Designing a minibinder for ubiquitin-related modifier 1 homolog

The target is ubiquitin-related modifier 1 homolog from Parachela.

Target sequence: MPPRDIRVEFAGGVELLFDNQKQLDIPISKFHDPSHPAKENLTYTVRDLLQLLKDRYLKQRLELFLQGDNVKPGILVVINDCDWELMGGPDYELEPGDRVVFISTLHGG

Starting binder, 75 residues: MPENEAEIKRLEKELEEYMDVIKELRKEIRALQNSSPEWSPEEERLYNELREERRKYSRLATRTFLEIKALEAQQ

This is the structural model for those sequences.
Amino acid sequence: MPPRDIRVEFAGGVELLFDNQKQLDIPISKFHDPSHPAKENLTYTVRDLLQLLKDRYLKQRLELFLQGDNVKPGILVVINDCDWELMGGPDYELEPGDRVVFISTLHGG
Amino acid sequence: MPENEAEIKRLEKELEEYMDVIKELRKEIRALQNSSPEWSPEEERLYNELREERRKYSRLATRTFLEIKALEAQQ
């Protein structure tokens, strides 16, 4: 069955900010904004994922996950086992079946 | 320092080669995902093989990237 979700994982203490959930499966459809119907045909980026996580999944302490519109320094972002800087960082275009991992390196492993 | 620069350049070329493979594998995976709403057992197996190959090269790319960053930090 072709995948329809983005797998999001948290580690190194980041999961504490998300009610100790170590993973989420987020349907691509959850990114859709019905107030902008033309956007239905656009891809969504990791930047869009960060906003979605902030608005709908983050339970506490936003300042420990984001600094402005970017991840807090000390959080590693890995996309399909590749460091996100190699994949375009926040501008990476998400695809069904992608796995995005947020790992805090400042709190140990 | 000159030896670090030569090593960094060699690693950068190696990294580029890994990223090229990842890019091609991503195209193959995307094509498979867009081919139909349901897959045969053969398509499921191919999907898993392509993802495992992408994972292999993605781990190599990340290791190489971190090596480059470590050498740059010694300067």

Every structure and outcome here is a computed prediction of the interface, and none is a laboratory measurement.

1. Problem: With the starting binder as the incumbent, predict the effect of R54M on complex formation. Solution: Complex formation is predicted to be disfavoured. Arg54, on the binder's second helix, rests against the target's Asn80, whereas methionine only grazes it. A long, charged side chain probably suits this polar, acidic loop better than a nonpolar one. The incumbent stays.

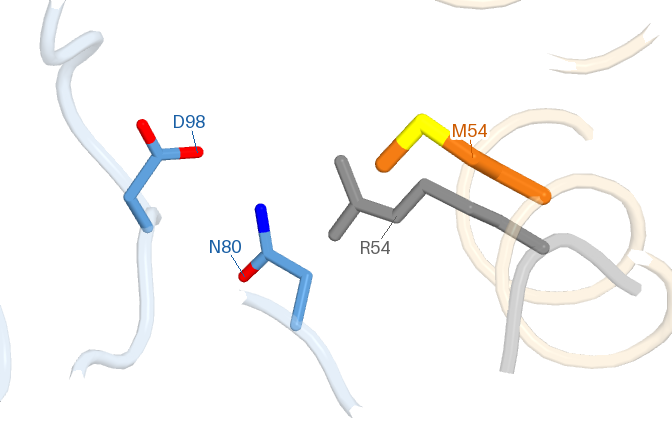
R54M near target Asn80 and Asp98, with the old side chain in gray, the new one in orange and target residues in blue. The close-ups each come from a single predicted structure, whose polar contacts are dashed; some don't hold up in repeat predictions, and the text doesn't count them.

2. Problem: Would R26K, S36Y, W39L and T62E together help or hurt the interaction? Solution: Hurt, and badly, the prediction says. The design has no reliable placement on the target. In the incumbent, Arg26 on the first helix lies against target Tyr92, hydrogen-bonds to the backbone of Glu93 and forms a salt bridge with Glu95. Binder Trp39 covers the target's first three residues, and Ser36 skims target Pro2. Thr62 hydrogen-bonds to the backbone of target Asp81 and Asp83, where a glutamate might be repelled. No swap can be blamed individually, and none is kept.

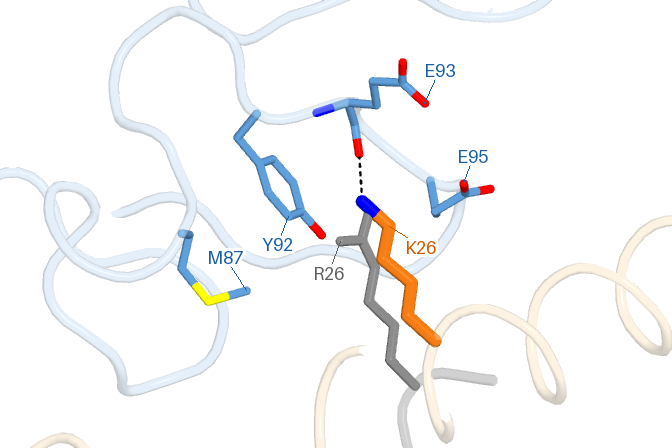
R26K with target Met87, Tyr92, Glu93 and Glu95.

3. Problem: Which direction does binding move with F65L? Solution: Nowhere; predicted binding stays about flat. On the second helix, Phe65 contacts target Asp83, Glu85 and Leu86. Leucine keeps Asp83 and Leu86 but lets go of Glu85, which gains a salt bridge with binder Lys69. An aromatic ring appears unnecessary here. The incumbent keeps its phenylalanine.

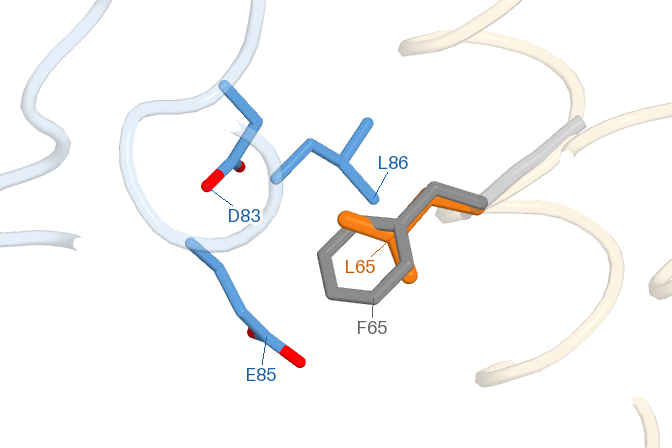
F65L with target Asp83, Glu85 and Leu86.

4. Problem: Does the variant with L15I, W39V, R54D and S58L enhance binding? Solution: No, it is predicted to reduce binding sharply. No convincing complex emerges. Leu15 had touched target Leu86, and valine offers the target's N-terminus much less surface than Trp39. Aspartate at 54 brings negative charge toward an acidic loop. Leucine adds bulk where Ser58 had hydrogen-bonded to the backbone of target Asn80 and nestled against Asp81 and Cys82. Any of these could contribute, and the incumbent stands.

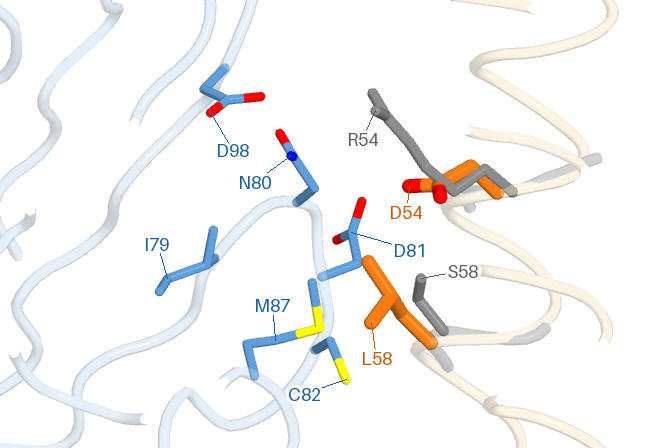
S58L and R54D, overlaid on the incumbent's pose, with target Ile79, Asn80, Asp81, Cys82, Met87 and Asp98.

5. Problem: Evaluate L15W, E44F, T62K and F65K together: better binder, worse binder, or equivalent? Solution: A far worse binder, as modelled. Its position on the target is uncertain. Binder Leu15 and Phe65 had both met target Leu86, and one becomes bulky while the other becomes charged. Glu44 had hydrogen-bonded to the backbone of target Met1, which a phenylalanine side chain cannot do. The lysines face an acidic surface, but opposite charge alone seems insufficient. All four swaps are dropped.

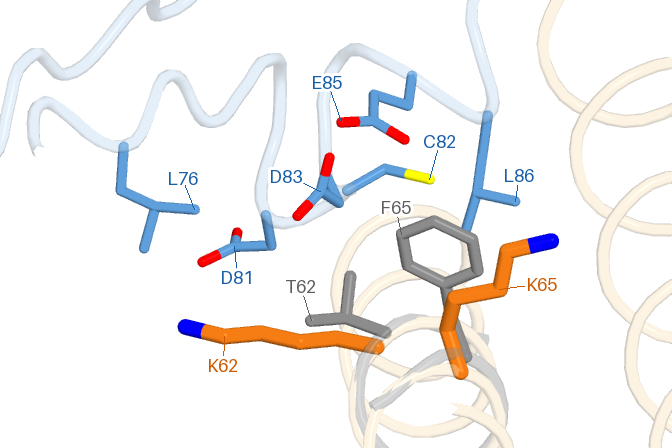
T62K and F65K, overlaid on the incumbent's pose, with target Leu76, Asp81, Cys82, Asp83, Glu85 and Leu86.

6. Problem: Predict the outcome of S58Y on complex formation. Solution: Complex formation is predicted to be strongly disfavoured. Tyrosine reaches target Asn80, Cys82 and Met87, but gives up serine's hydrogen bond and its contact with Asp81. The neighbours suffer too: binder Arg54 leaves Asn80, Arg55 leaves Asp81, and Thr62 loses its bond to the backbone of Asp83. The ring probably props the second helix away from the target loop. Ser58 stays.

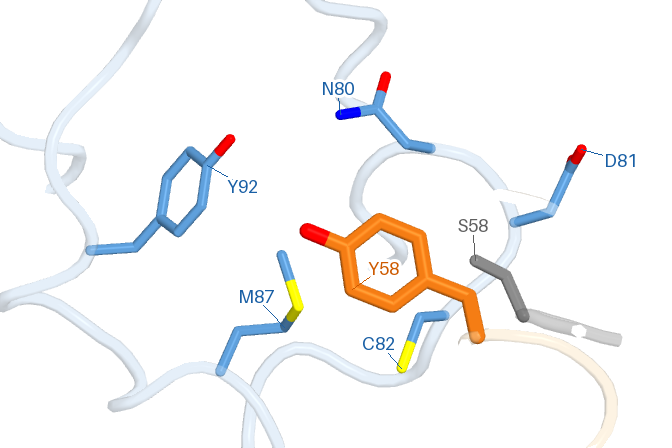
S58Y with target Asn80, Asp81, Cys82, Met87 and Tyr92.

7. Problem: Would V21I, R26N, W39F and S58Y together help or hurt? Solution: Hurt, by a wide predicted margin. The binder finds no dependable fit. Val21 had no lasting target contact, asparagine lacks the reach and charge of Arg26, and phenylalanine is smaller than Trp39. S58Y is very costly by itself and could account for the result, so this design says little about the other swaps. The incumbent holds.

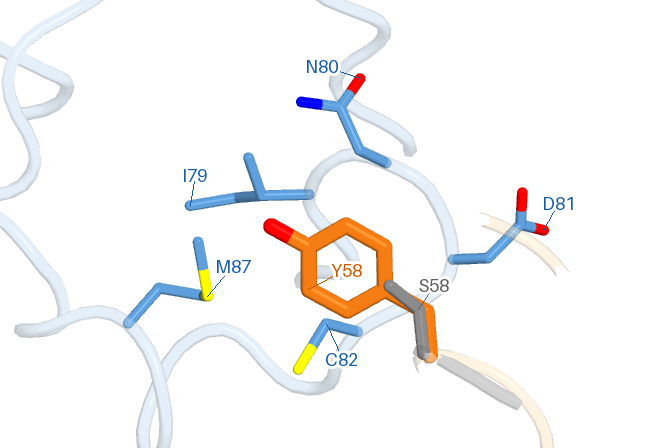
S58Y, overlaid on the incumbent's pose, with target Ile79, Asn80, Asp81, Cys82 and Met87.

8. Problem: Which direction does binding move with S36R, Y47W, S58K and A61V? Solution: Steeply downward, in the prediction. The complex cannot be placed with confidence. Binder Ser36 and Ala61 had only brushed target Pro2 and Leu86, respectively, while Tyr47 leaned on target Pro3. Every swap adds bulk, and crowding at 58 is a reasonable suspect, though it is not isolated here. Nothing is carried forward.

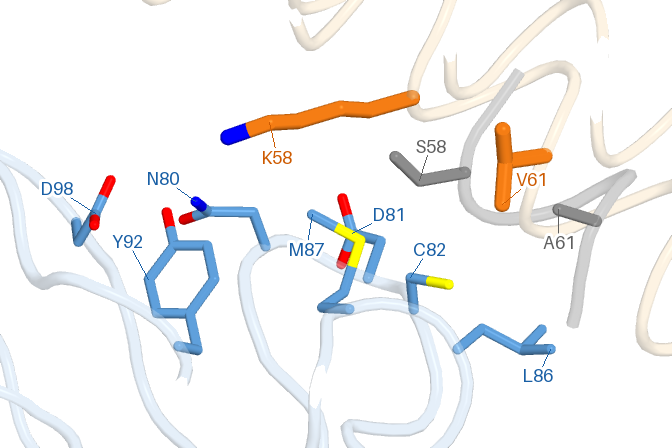
S58K and A61V with target Asn80, Asp81, Cys82, Leu86, Met87, Tyr92 and Asp98.

9. Problem: Does the variant with R26I, Q33V, T62R and F65H enhance binding? Solution: No, predicted binding is greatly reduced. No trustworthy arrangement of the two chains appears. Isoleucine cannot reproduce the polar contacts of Arg26, nor valine the hydrogen bond from Gln33 to the backbone of target Pro96. Arginine may be too long for the site of Thr62, and histidine is a more polar partner for target Leu86. These effects cannot be separated, and the incumbent remains.

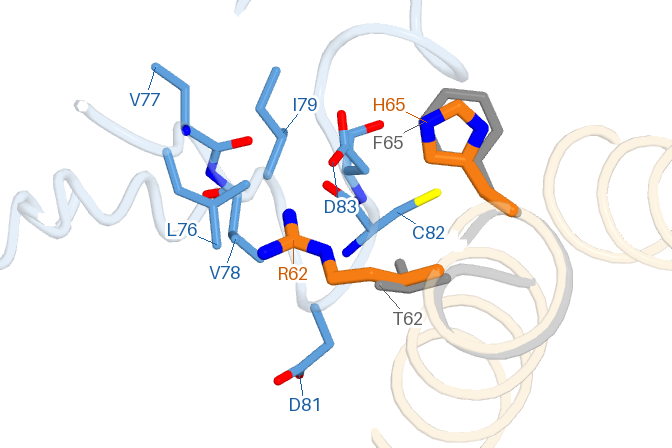
T62R and F65H, overlaid on the incumbent's pose, with target Leu76, Val77, Val78, Ile79, Asp81, Cys82 and Asp83.

10. Problem: Evaluate S58G: better binder, worse binder, or equivalent? Solution: A better binder, by prediction. Glycine surrenders serine's hydrogen bond and only brushes target Asn80, Asp81 and Cys82. Yet binder Arg55 now meets Asn80, Arg59 meets Asp81, and Thr62 settles against Asp83, although Glu44 loses its bond to target Met1. Glycine usually costs a helix some stability, but here removing the side chain seems to let the helix sit more snugly on the loop. This design becomes the incumbent.

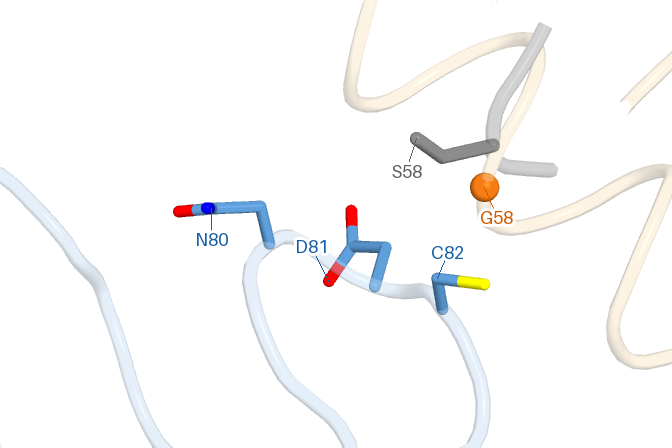
S58G with target Asn80, Asp81 and Cys82.

11. Problem: Predict the outcome of E44W on complex formation. Solution: Complex formation is predicted to be essentially unaffected. Glu44, on the second helix, now hardly reaches target Met1, while tryptophan lies against Met1 and Pro3. However, binder Trp39 loses Met1, and Arg55 comes close to the similarly charged target Arg99. Gains and losses may cancel. Glu44 stays.

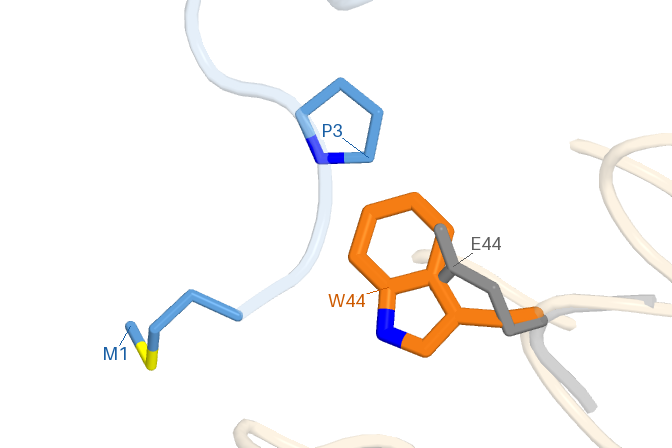
E44W with target Met1 and Pro3.

12. Problem: Would A6G, Q33L, R55Y and F65L together help or hurt? Solution: Help, according to the prediction. Leu33 trades glutamine's hydrogen bond with target Pro96 for nonpolar contact with target Pro3. Tyr55 keeps arginine's contacts with target Asn80 and Asp81, and Leu65 holds target Asp83 and Leu86 while releasing Glu85. Binder Glu44 regains its bond to target Met1, and position 6 remains out of steady contact. F65L alone made little difference earlier, but no swap can be singled out for credit. All four enter the new incumbent.

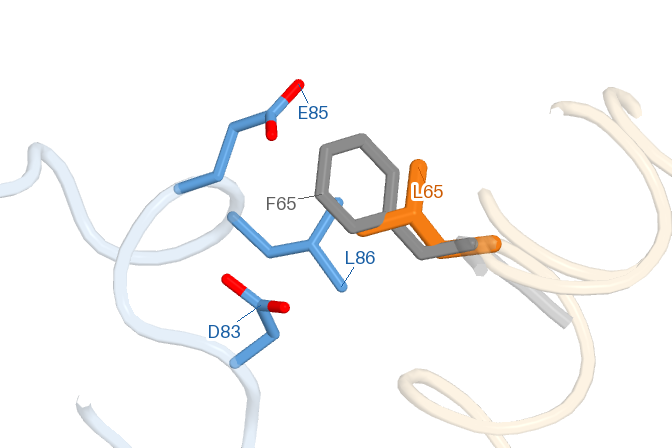
F65L with target Asp83, Glu85 and Leu86.

13. Problem: Which direction does binding move with E38D? Solution: Nowhere much; it is expected to stay level. Glu38, in the loop between the binder's helices, just skims target Pro2, and the shorter aspartate makes no lasting contact. So faint a touch probably contributes little. The incumbent is unchanged.

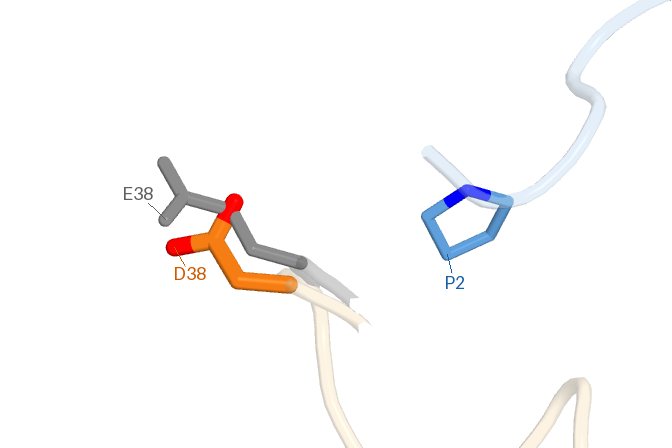
E38D with target Pro2.

14. Problem: Does the variant with R26H, L33M, Y47L and G58M enhance binding? Solution: No, it lowers predicted binding severely. The design adopts no credible bound position. Histidine shortens the side chain that reached target Tyr92, Glu93 and Glu95, and binder Leu33 and Tyr47, partners of target Pro3, both change. Methionine also refills the space at 58. That fits the crowding explanation without proving it. The swaps are discarded.

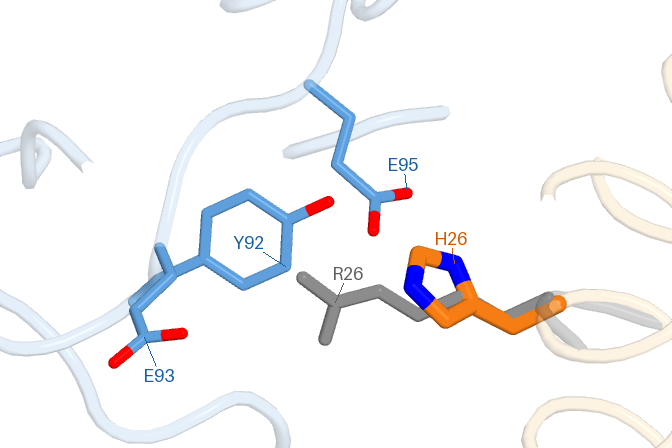
R26H, overlaid on the incumbent's pose, with target Tyr92, Glu93 and Glu95.

15. Problem: Evaluate R26H, L33Q, Y55I and L65M together: better binder, worse binder, or equivalent? Solution: A much worse binder, as computed. His26 loses arginine's hydrogen bond and salt bridge and only grazes target Tyr92 and Glu95. Gln33 leaves target Pro3 and bonds to the backbone of Pro96 again. Ile55 keeps target Asp81 but loses Asn80, while Met65 preserves leucine's contacts. The losses may add up, but the contacts do not reveal which matters most. The incumbent stays.

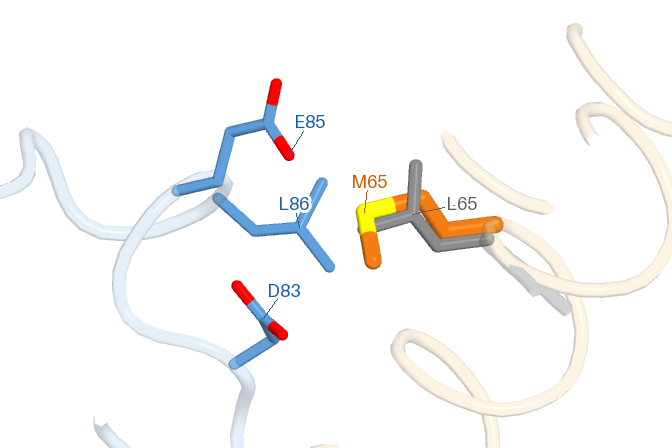
L65M with target Asp83, Glu85 and Leu86.

16. Problem: Predict the outcome of M1G, E3K, R26K and Y47W together on complex formation. Solution: Complex formation is predicted to be about as favourable as before. Binder positions 1 and 3 have no steady target contact either way. Lys26 loses arginine's polar bonds and only skims target Tyr92 and Glu95, and binder Ile22 loses target Met87. Trp47 keeps target Pro3 and adds Gly97. The larger ring or the retained positive charge may compensate; either way, the bonds of Arg26 are not indispensable here. The incumbent holds.

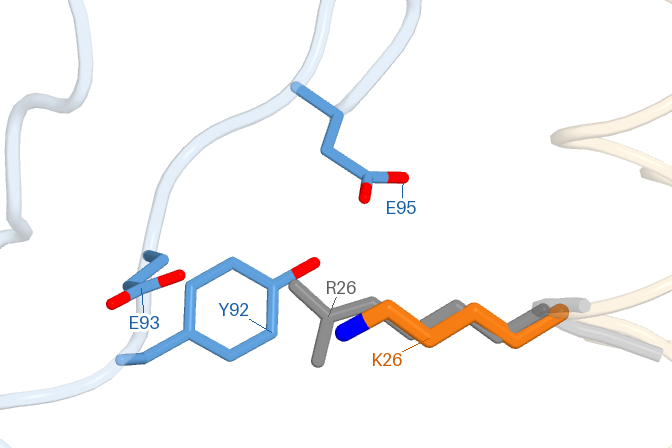
R26K with target Tyr92, Glu93 and Glu95.

17. Problem: Would Y47H help or hurt the interaction? Solution: Neither, really, as modelled. Histidine rests against target Pro3 as tyrosine does, and binder Arg26 adds close contact with target Glu95. Flat rings commonly sit well against proline, and this site seems to accept several. Tyr47 is retained.

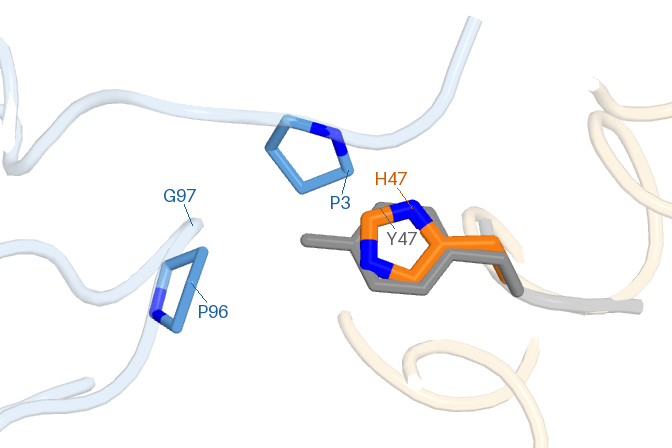
Y47H with target Pro3, Pro96 and Gly97.

18. Problem: Which direction does binding move with E38S? Solution: Predicted binding stays roughly where it is. Serine, like glutamate, makes only glancing contact with target Pro2. Neither length nor charge appears important at this loop position, and the incumbent keeps Glu38.

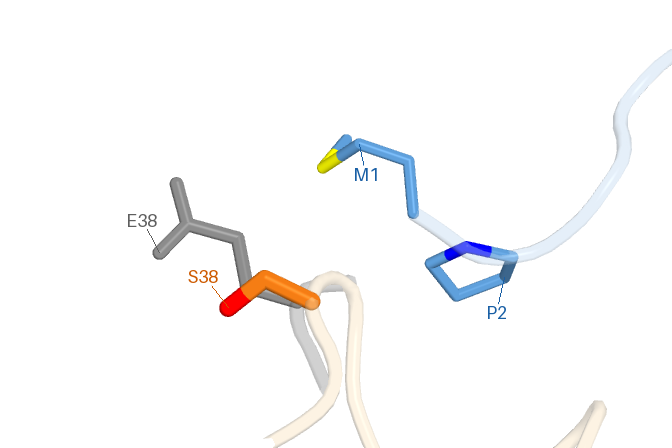
E38S with target Met1 and Pro2.

19. Problem: Does the Y55A variant enhance binding? Solution: No, predicted binding is practically unaltered. Alanine loses target Asn80 but still meets Asp81, and binder Leu65 picks up target Glu85. The tyrosine ring therefore seems dispensable in this setting. The incumbent stands.

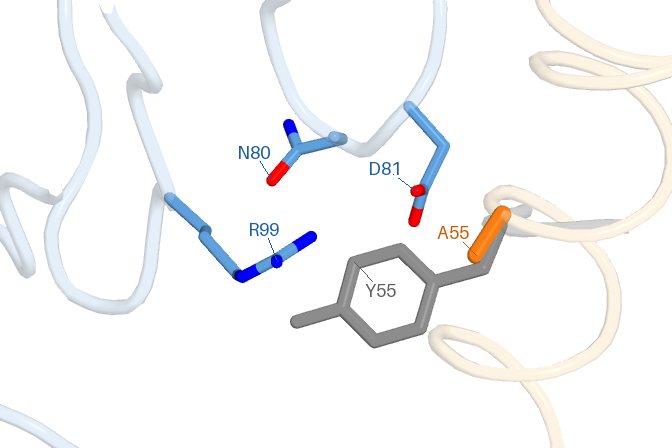
Y55A with target Asn80, Asp81 and Arg99.

The best design overall is design 12, which carries A6G, Q33L, R55Y, S58G and F65L. It is predicted to bind far better than the starting binder, and its interface is modelled with confidence.

Final binder: MPENEGEIKRLEKELEEYMDVIKELRKEIRALLNSSPEWSPEEERLYNELREERYKYGRLATRTLLEIKALEAQQ

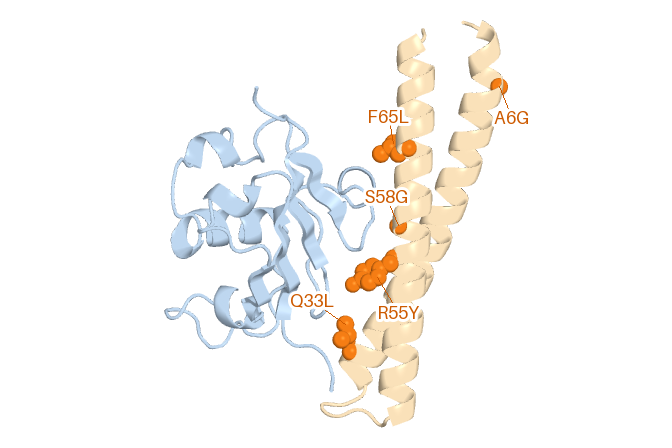
The whole final complex, with the target in pale blue, the binder in pale orange and side chains that differ from the start as orange spheres.

What does this target want from a binder? Above all, the predictions favour a second helix that fits closely against the target loop from Asn80 to Asp83. Glycine at binder position 58 does best, and every design with a residue larger than serine there fares far worse. Nearby, Arg54, which meets target Asn80 and pairs with Asp98, is preferred to methionine. Binder Arg59 pairs with target Asp81, and Thr62 bonds to the loop's backbone. Long, charged replacements for Thr62 appear only in poor designs, always alongside other swaps.

The favoured design also covers two hydrophobic patches. Binder Leu15, Met19, Ile22 and Leu65 gather around target Cys82, Leu86 and Met87, with phenylalanine serving about equally at 65. Binder Leu33, Trp39 and Tyr47 cover the target's N-terminus, where Glu44 adds a backbone hydrogen bond. Other rings appear acceptable at 47, whereas Trp39 is replaced only in combinations that fare badly.

Basic side chains complete the modelled interface: binder Arg26 and Arg30 pair with target Glu95, and Lys69 with Glu85. Lysine at 26 is tolerated in one combination, while every design lacking a lysine or arginine there does poorly. Positions 38, 44 and 55 allow some freedom. The predictions advise against bulk at 58, and against assuming that a new contact helps when it displaces those of its neighbours.